# A minibinder against a Gordonia DUF1877 protein

The binder covers a surface of a DUF1877 domain-containing protein from Gordonia that is built largely from loops, with aromatic and aliphatic side chains set among many acidic ones. The binder is helical, 87 residues long, and meets this surface mainly through its first helix.

Target sequence: MGLLAVYLGVPPDADERLGDLDPDGVVDFVEGLLEGGAPSVDVDKAWDGLHFLLTGTSASTPIEDDALSEAVVGVYEFESDDFLGLTPTADLPRVIAALEAVDIDARLSSADFSAFHAAELYPNIWTDDRAALESMLRAAFGDLLAVHRLCLADGLDLLVSIY

Starting binder: GYTPRERYYPLIIRIKIYYYAEAGDEFGRFLRRLIEEVKGFRGLLRRLRDLRREDPERFEELLRRVRLTDEEIEFIKREIERLEREQ

The predicted pose of the binder on its target:
């Protein structure tokens, strides 16, 4: 149980339906896509730490025009009660290029998890065993890159929801 | 709709509550029971509404312990009252 970030591939024409979405309709909308079989990746609770690892800030403060921040929270954000971000197909090549330029092993080896703890990143785990934290973040990074690549290959937009 | 200042309050409030719910202490265990099976901000509001009805002192204590600002607390109270009017 917790705040989980799920990344979903959607047809590019879904933007019109998203634009008509009531502010409190995100959960039902995303659950419907998942029940309908939308390709998806769940990075679990790792999203805040992954954002901090990649950008030096919490995901609660997205960085406009930063491709690594956009990789985690999307290029565009919808006005809604629950977080919903979007990366259009057209933006996927540049976001993927930014992710591919990251040396994830070097980032993890130099990470200072006491700084993650001091920043009060969600979840409250950053004093846990270092090997476990690295394994979690490495897996989340790999899943994030893989879902971006899948969306590009299939001509899909990428949604990210946190609820 | 929310004001521009309030746009992120639903997410910020959830992050703050869920952060303390991950702790291994008694307060964390209480929060985990409170948010069990909650999905989305409206779900959290319903649980907070119920807590306020059942134990108003515990409700006020919770809001301070998770370090919500006065503005965030007033937002929650207003949204709970709006929720009650809809029912």
């Amino acid at each position: 149980m917790g705040l989980l970030a799920v990344y979903l591939g959607v047809p590019p024409d879904a933007d019109e339906r998203l634009g008509d979405l009531d502010p409190d309709g995100v959960v039902d909308f995303v659950e419907g896509l998942l029940e309908g079989g939308a390709p998806s990746v769940d990075v679990d609770k790792a999203w805040d730490g992954l954002h901090f690892l990649l950008t030096g800030t919490s995901a609660s403060t997205p960085i406009e025009d930063d491709a690594l921040s956009e990789a985690v929270v999307g290029v565009y954000e919808f006005e809604s009660d629950d977080f919903l971000g979007l990366t259009p197909t057209a933006d996927l090549p540049r976001v993927i290029a930014a992710l591919e330029a990251v040396d994830i092993d070097a980032r993890l080896s130099s990470a200072d998890f006491s700084a993650f703890h001091a920043a009060e990143l969600y979840p409250n785990i950053w004093t846990d065993d270092r090997a476990a934290l690295e394994s979690m973040l490495r897996a989340a990074f790999g899943d994030l890159l893989a879902v971006h690549r899948l969306c590009l290959a299939d001509g899909l937009d990428l949604l990210v929801s946190i609820y | 709709g929310y004001t521009p200042r309030e746009r992120y309050y639903p997410l910020i409030i959830r992050i703050k509550i869920y952060y303390y719910a991950e702790a291994g202490d008694e307060f964390g265990r209480f929060l985990r029971r409170l948010i069990e099976e909650v999905k989305g901000f409206r779900g959290l509001l319903r649980r907070l509404r119920d807590l306020r009805r059942e134990d108003p002192e515990r409700f006020e204590e919770l809001l301070r312990r998770v370090r919500l600002t006065d503005e965030e607390i007033e937002f929650i109270k207003r949204e709970i009252e709006r929720l009650e009017r809809e029912q």

All structures and effects on binding described here are computed predictions, not measurements. Each candidate applies swaps to the current lead, which is the best design so far. Residues belong to the binder unless marked as the target's.

## The first helix and its flanking loops

In which direction does Tyr18Ala/Glu22Arg/Lys39Tyr push predicted binding?

Sharply downward. In the starting design, Tyr18 lies against target Gly2, Leu3 and Tyr122, Glu22 forms a salt bridge with target Lys45, and loop residue Lys39 pairs with target Glu31. The candidate has no reliable modelled placement. Lost packing and a positive charge facing target Lys45 are plausible causes, but their effects cannot be separated.

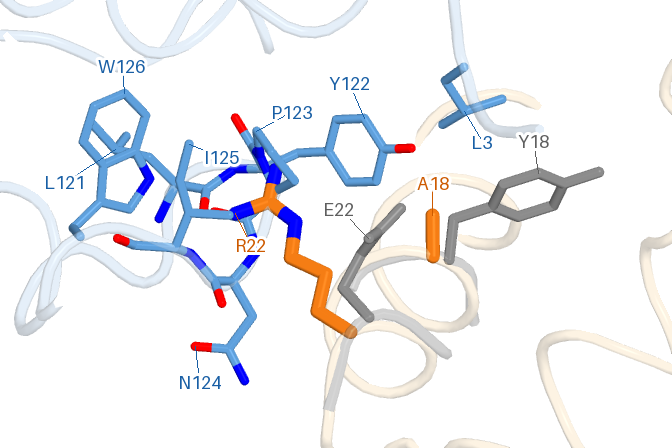
Glu22Arg and Tyr18Ala overlaid on the earlier pose, with old side chains gray, new ones orange, and target residues including Leu3 and Tyr122 blue. Throughout, dashed lines are the polar contacts of just the one model drawn; the text counts only contacts that most of the models share.

Is Tyr2Asn/Pro10Thr/Arg14Leu/Lys39Phe predicted to be beneficial, detrimental or neutral?

Strongly detrimental. Before the swaps, Tyr2 hydrogen-bonds to target Asp81, which Pro10 only grazes, while Arg14 and Lys39 pair with target Asp82 and Glu31, respectively. Leucine and phenylalanine cannot form salt bridges, which may be part of why no convincing complex emerges.

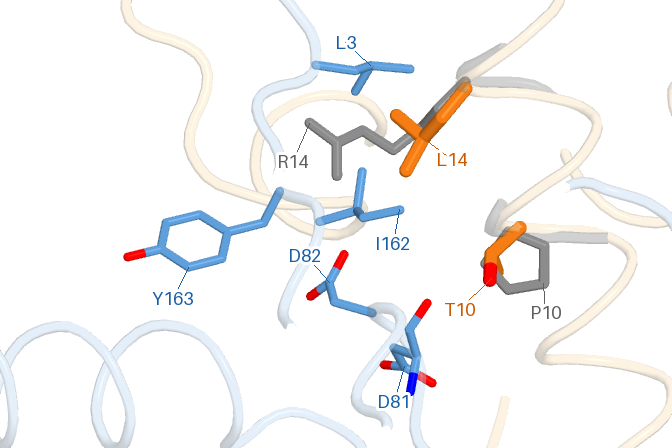
Arg14Leu and Pro10Thr overlaid on the earlier pose, with target Leu3, Asp81, Asp82 and Tyr163.

Suppose you are considering ordering Tyr18Leu/Tyr19Gln/Glu37Met/Arg67Pro. Is it expected to bind better or worse than the current lead?

Worse. Leu18 keeps the tyrosine's packing partners, but Gln19 rests only on target Tyr122, whereas Tyr19 covers target Glu120, Leu121, Pro123 and Asn124. Pro67 gives up a salt bridge to target Glu120, and position 37 has no stable contact in either form. A looser hold on this target loop is the likely cost.

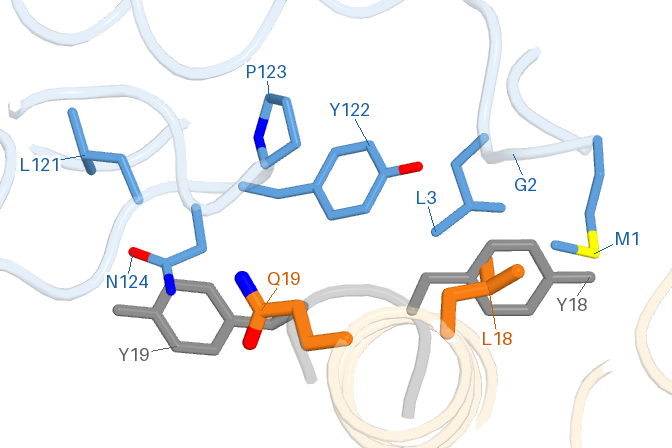
Tyr19Gln and Tyr18Leu with target Met1 to Leu3 and Leu121 to Asn124.

Which way does Leu11Ala/Tyr19His/Glu36Met/Lys39Arg move modelled binding?

Far downward. In the current lead, Leu11 touches target Phe83, Tyr19 hydrogen-bonds to target Asn124, Glu36 brushes target Met1, and Lys39 pairs with target Glu31. The candidate cannot be placed with confidence, so blaming the smaller side chains at 11 and 19 is only an inference.

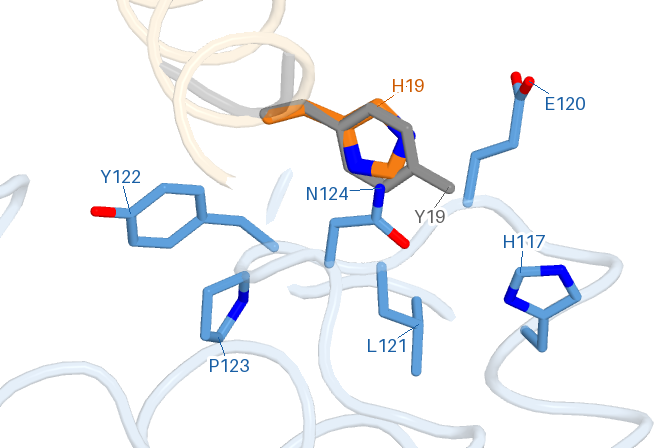
Tyr19His overlaid on the earlier pose, with target His117 and Glu120 to Asn124.

How would you class Arg14Met/Ile15Glu/Tyr19Ile/Phe41Ala: beneficial, detrimental or neutral?

Highly detrimental, by prediction. The swaps remove the charge that pairs with target Asp82, put an acid where Ile15 meets target Trp47, and take away the ring lying on target Pro123. Phe41 bonds to target Asp82 through its backbone, which alanine could also do. With no dependable pose, no single swap can be blamed.

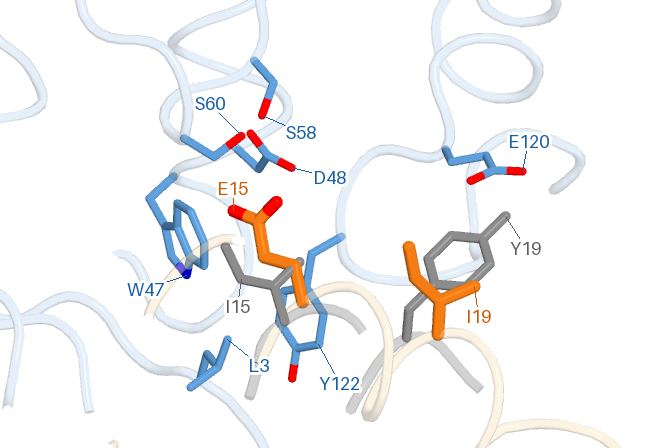
Tyr19Ile and Ile15Glu with target Trp47, Asp48, Glu120 and Tyr122.

## Around target Trp47 and Glu77

If you order Ile15Met, should you expect better or worse binding than from the current lead?

Far better, and this candidate becomes the current lead. Ile15, midway along the first helix, contacts only target Trp47, while methionine also reaches target Leu3 and Ser60. Its longer, unbranched, flexible chain probably fits this partly nonpolar site more closely. Elsewhere, Ile12 settles against target Ser60, and Tyr2 trades its hydrogen bond with target Asp81 for contact with target Glu79.

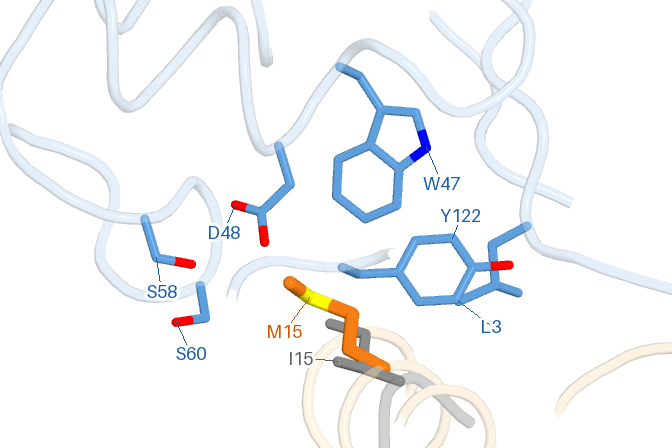
Ile15Met with target Leu3, Trp47, Asp48 and Ser60.

In which direction does Arg14Glu/Met15Trp/Arg32Ile/Lys39His shift predicted binding?

Steeply downward. Arg14Glu reverses a charge paired with target Asp82, and tryptophan brings a bulky, rigid ring to the methionine's site. Beforehand, Arg32 on the second helix touches target Met1, and Lys39 hardly reaches the target. Repulsion and crowding are reasonable guesses, though there is no trustworthy pose to check them against.

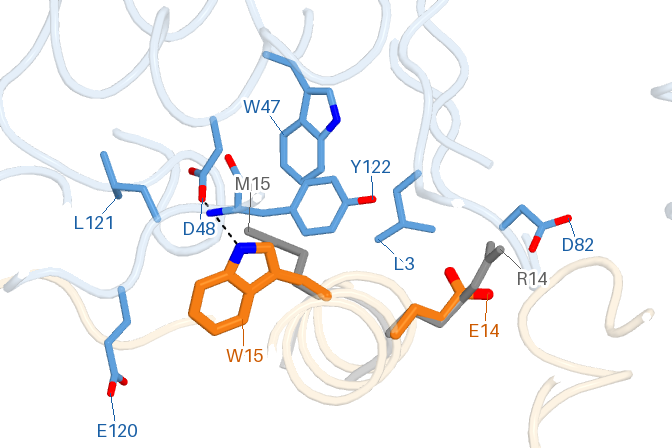
Met15Trp and Arg14Glu with target Leu3, Trp47, Asp82 and Tyr122.

Choose a verdict on the computed effect of Tyr2Arg/Met15Glu/Glu37Gly: beneficial, detrimental or neutral?

Detrimental, by a wide margin. Glu15 touches target Tyr122 but loses methionine's packing partners and sits near the like charge of target Asp48, a probable penalty. Arg2 leaves target Glu79 for a salt bridge with target Asp81, and position 37 still has no lasting contact.

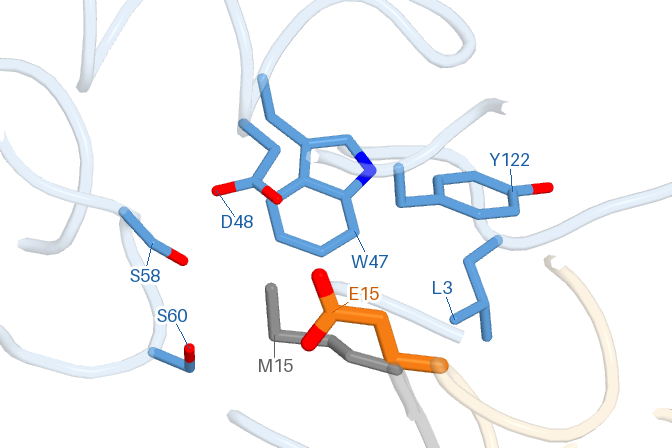
Met15Glu with target Trp47, Asp48, Ser60 and Tyr122.

You are weighing an order for Pro4Arg/Tyr9Ile/Ile12Ala/Ala23Thr. Is its predicted binding better or worse than the current lead's?

Better, and all four swaps carry forward. Pro4, early in the first helix, only skims target Glu77, whereas Arg4 forms salt bridges with target Glu64 and Glu77 and a hydrogen bond to the backbone of target Val75. Ala12 nearly loses touch with target Ser60, Thr23 just reaches target Asn124, and position 9 has no stable contact. Arginine among acids is the likeliest contributor, but it is not tested alone.

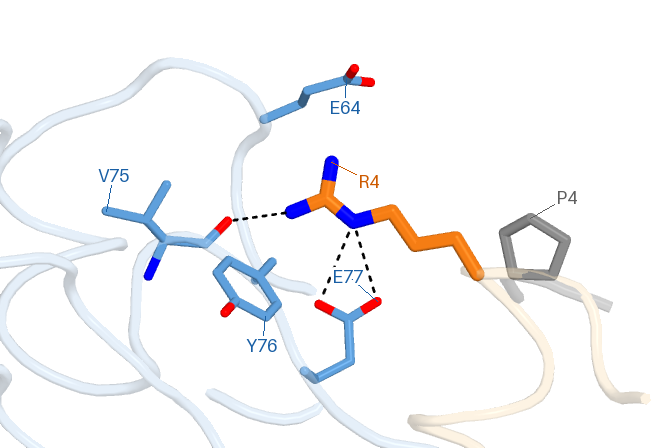
Pro4Arg with target Glu64, Val75, Tyr76 and Glu77.

Which way does Met15His push modelled binding?

A long way down. In the current lead, Met15 nestles among target Leu3, Trp47, Asp48, Ser60 and Tyr122. Histidine keeps only the packing on target Tyr122, while hydrogen-bonding to target Asp48, Ser60 and nearby backbone. Polar groups must shed water to make such bonds, and here the exchange apparently fails to repay the lost packing.

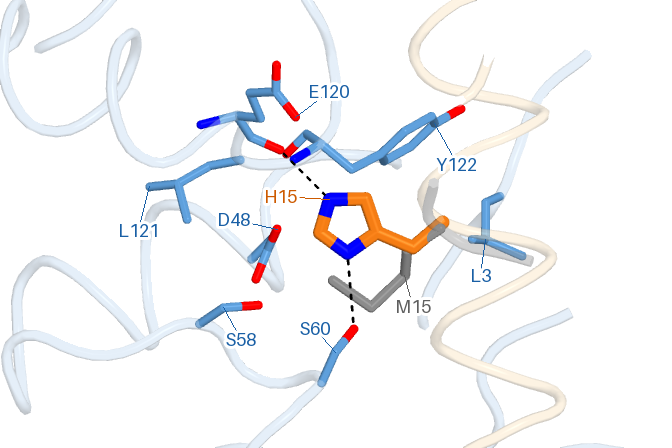
Met15His with target Asp48, Ser60, Glu120 and Tyr122.

## Target Phe83 and the loop from Glu120 to Asn124

Is Arg7Tyr/Leu11Phe/Arg67Thr beneficial, detrimental or neutral for predicted binding?

Severely detrimental. Arg7 runs along target Glu77, Phe78 and Glu79, forming a salt bridge to the first, while Tyr7 touches only the last. Thr67 gives up the salt bridge to target Glu120. Phe11 keeps leucine's partners, target Trp47, Phe83 and Ile162, so the lost charges are the more visible explanation, though added bulk may also matter.

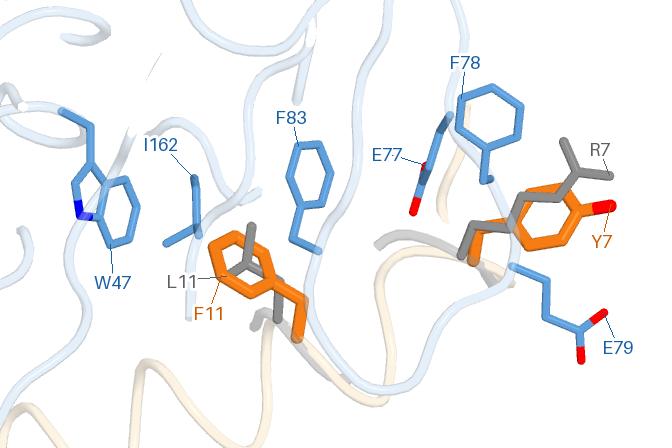
Arg7Tyr and Leu11Phe with target Trp47, Glu77, Glu79 and Phe83.

Would Arg67Thr, ordered on its own, be expected to bind better or worse than the current lead?

Worse. From its loop, Arg67 both lies against target Glu120 and pairs with its charge, while the short, neutral threonine scarcely reaches it. This suggests the pairing is useful. The drop is smaller than the previous candidate's, implying a further cost there from Arg7Tyr, Leu11Phe or both.

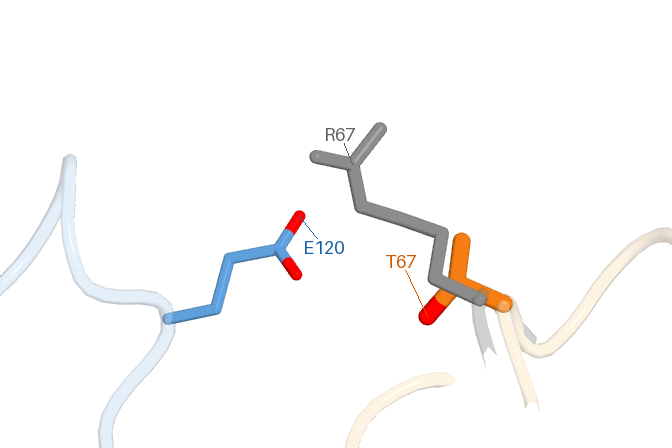
Arg67Thr with target Glu120.

In which direction does Tyr19Phe/Arg32Lys/Ile35Val send computed binding?

Sharply downward. Phe19 covers the same target stretch, Glu120 to Asn124, but lacks the hydroxyl and loses the hydrogen bond to target Asn124. On the second helix, Lys32 loses a faint contact with target Met1, while Val35 still touches that residue. Backbone hydrogen bonds from Phe41 and Arg42 to target Asp81 also disappear. The hydroxyl may matter, but these contacts do not settle why such mild swaps cost so much.

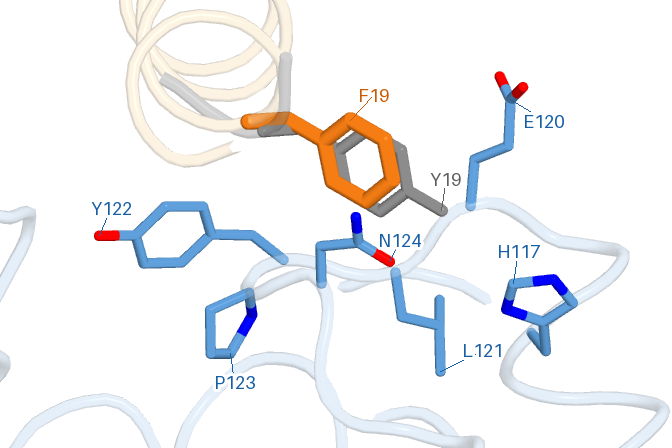
Tyr19Phe with target His117 and Glu120 to Asn124.

Which describes Leu11Tyr/Glu22Met/Gly40Tyr: beneficial, detrimental or neutral?

Detrimental, with a large predicted loss. Leu11 occupies a nonpolar patch of target Trp47, Phe83 and Ile162, Glu22 bonds to target Lys45 and Tyr122, and Gly40 passes close to target Asp81 and Asp82. The tyrosines may crowd their sites, and methionine cannot replace a salt bridge, but the candidate's placement is too uncertain to confirm either explanation.

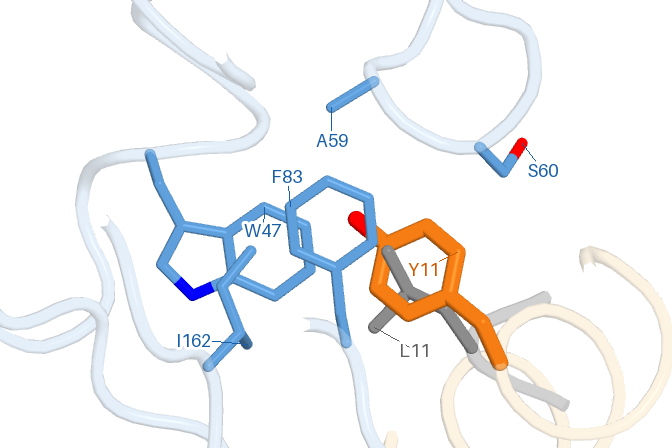
Leu11Tyr with target Trp47, Ser60, Phe83 and Ile162.

## The acidic rim and the surroundings of target Tyr122

Before ordering Tyr2His/Pro10Gln/Asp25Thr, would you predict better or worse binding than the current lead's?

Better; predicted binding improves, and this becomes the current lead. His2 keeps the packing and backbone hydrogen bond to target Glu79 and adds a side-chain hydrogen bond. Arg7 gains a salt bridge to the same acid, although Arg4 lets go of target Glu64 and Val75. Gln10 grazes target Ser80, and Thr25 has no stable contact. Closer engagement of target Glu79 may explain the gain, but the credit belongs to the set.

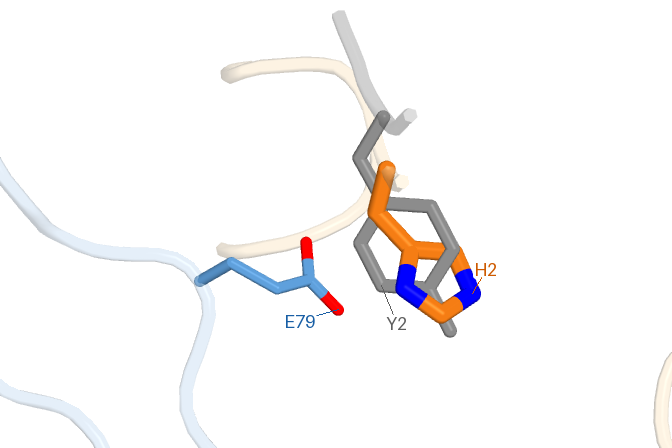
Tyr2His with target Glu79.

Where does Tyr18Lys push predicted binding?

Nowhere much, and the current lead keeps its tyrosine. Lysine rests against the same target residues, Gly2, Leu3 and Tyr122. Its long hydrocarbon stem seems able to stand in for the ring.

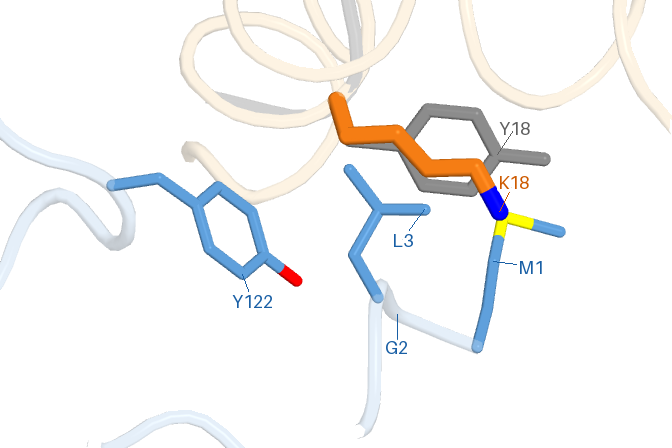
Tyr18Lys with target Met1, Gly2, Leu3 and Tyr122.

Is the modelled effect of His2Phe/Thr23Asn/Phe41His/Arg42Ala beneficial, detrimental or neutral?

Detrimental. Phe2 holds target Glu79 only through its backbone. On the third helix, His41 and Ala42 preserve the backbone hydrogen bonds to target Asp81, but arginine's packing there is gone. These losses apparently outweigh a new hydrogen bond from Asn23 to target Asn124.

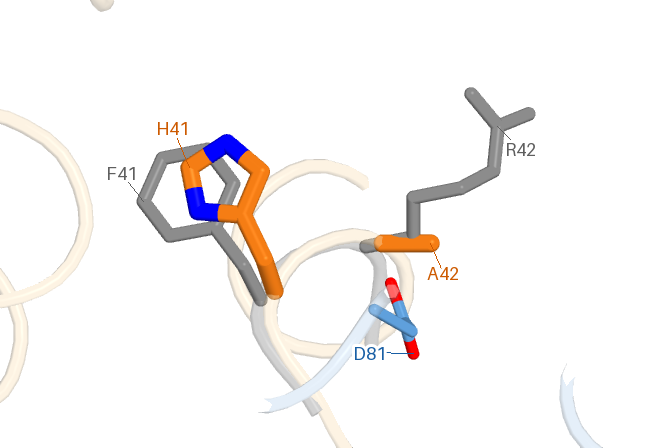
Phe41His and Arg42Ala with target Asp81.

Suppose His2Trp/Met15Arg/Gly40Ser is on your order form. Is it expected to bind better or worse than the current lead?

Worse. Arg15 replaces methionine's packing with a salt bridge to target Asp48 and hydrogen bonds to target Ser58, Ser60 and the Glu120 backbone. Trp2 leaves target Glu79 for target Asp81, and Ser40 remains marginal. As with histidine, polar bonds at 15 may be a poor trade, though this swap is not isolated.

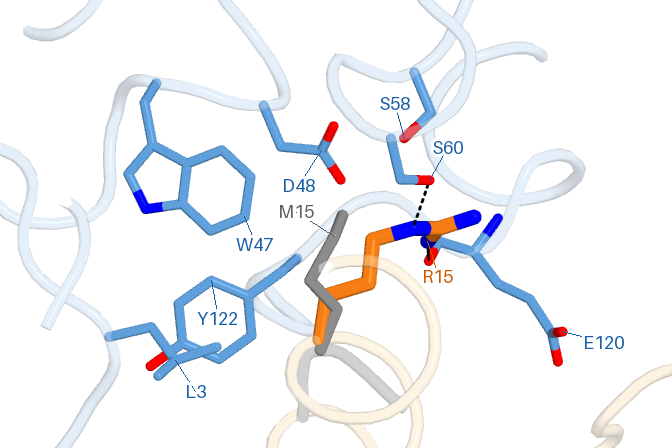
Met15Arg with target Trp47, Asp48, Ser58, Ser60 and Glu120.

## The whole interface

The best design overall is Tyr2His/Pro4Arg/Tyr9Ile/Pro10Gln/Ile12Ala/Ile15Met/Ala23Thr/Asp25Thr. It is predicted to bind far better than the starting design, with a confidently modelled interface.

Final sequence: GHTRRERYIQLAIRMKIYYYAETGTEFGRFLRRLIEEVKGFRGLLRRLRDLRREDPERFEELLRRVRLTDEEIEFIKREIERLEREQ

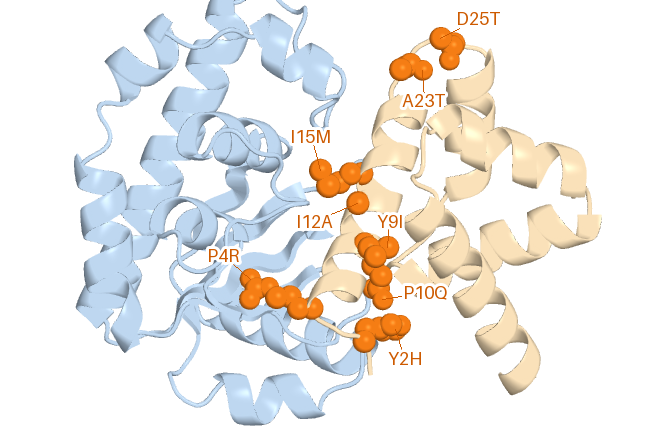
The final complex, with the target pale blue, the binder pale orange, and side chains that differ from the start as orange spheres.

The predictions favor a first helix with a nonpolar middle. Position 15 gives the clearest evidence: beside target Trp47, flexible methionine does far better than isoleucine or histidine. Tyr8 and Leu11 cover target Phe83, and Tyr19 offers both a ring and a hydrogen bond to the target loop around Asn124. Position 18 accepts either tyrosine or lysine.

Around that middle, the predictions favor complementary charge: Arg4 and Arg7 for target Glu77, Arg14 for target Asp82, Arg67 for target Glu120, and Glu22 for target Lys45. Of these, only Arg67 is tested alone. His2 hydrogen-bonds to target Glu79, and the backbone at 41 and 42 holds target Asp81.

The predictions argue against exchanging packing at 15 for polar bonds, placing acids beside the target's acids, and removing interface arginines. Every candidate that alters Leu11 or Tyr19 also fares worse, always alongside other swaps, so keeping both is the cautious choice.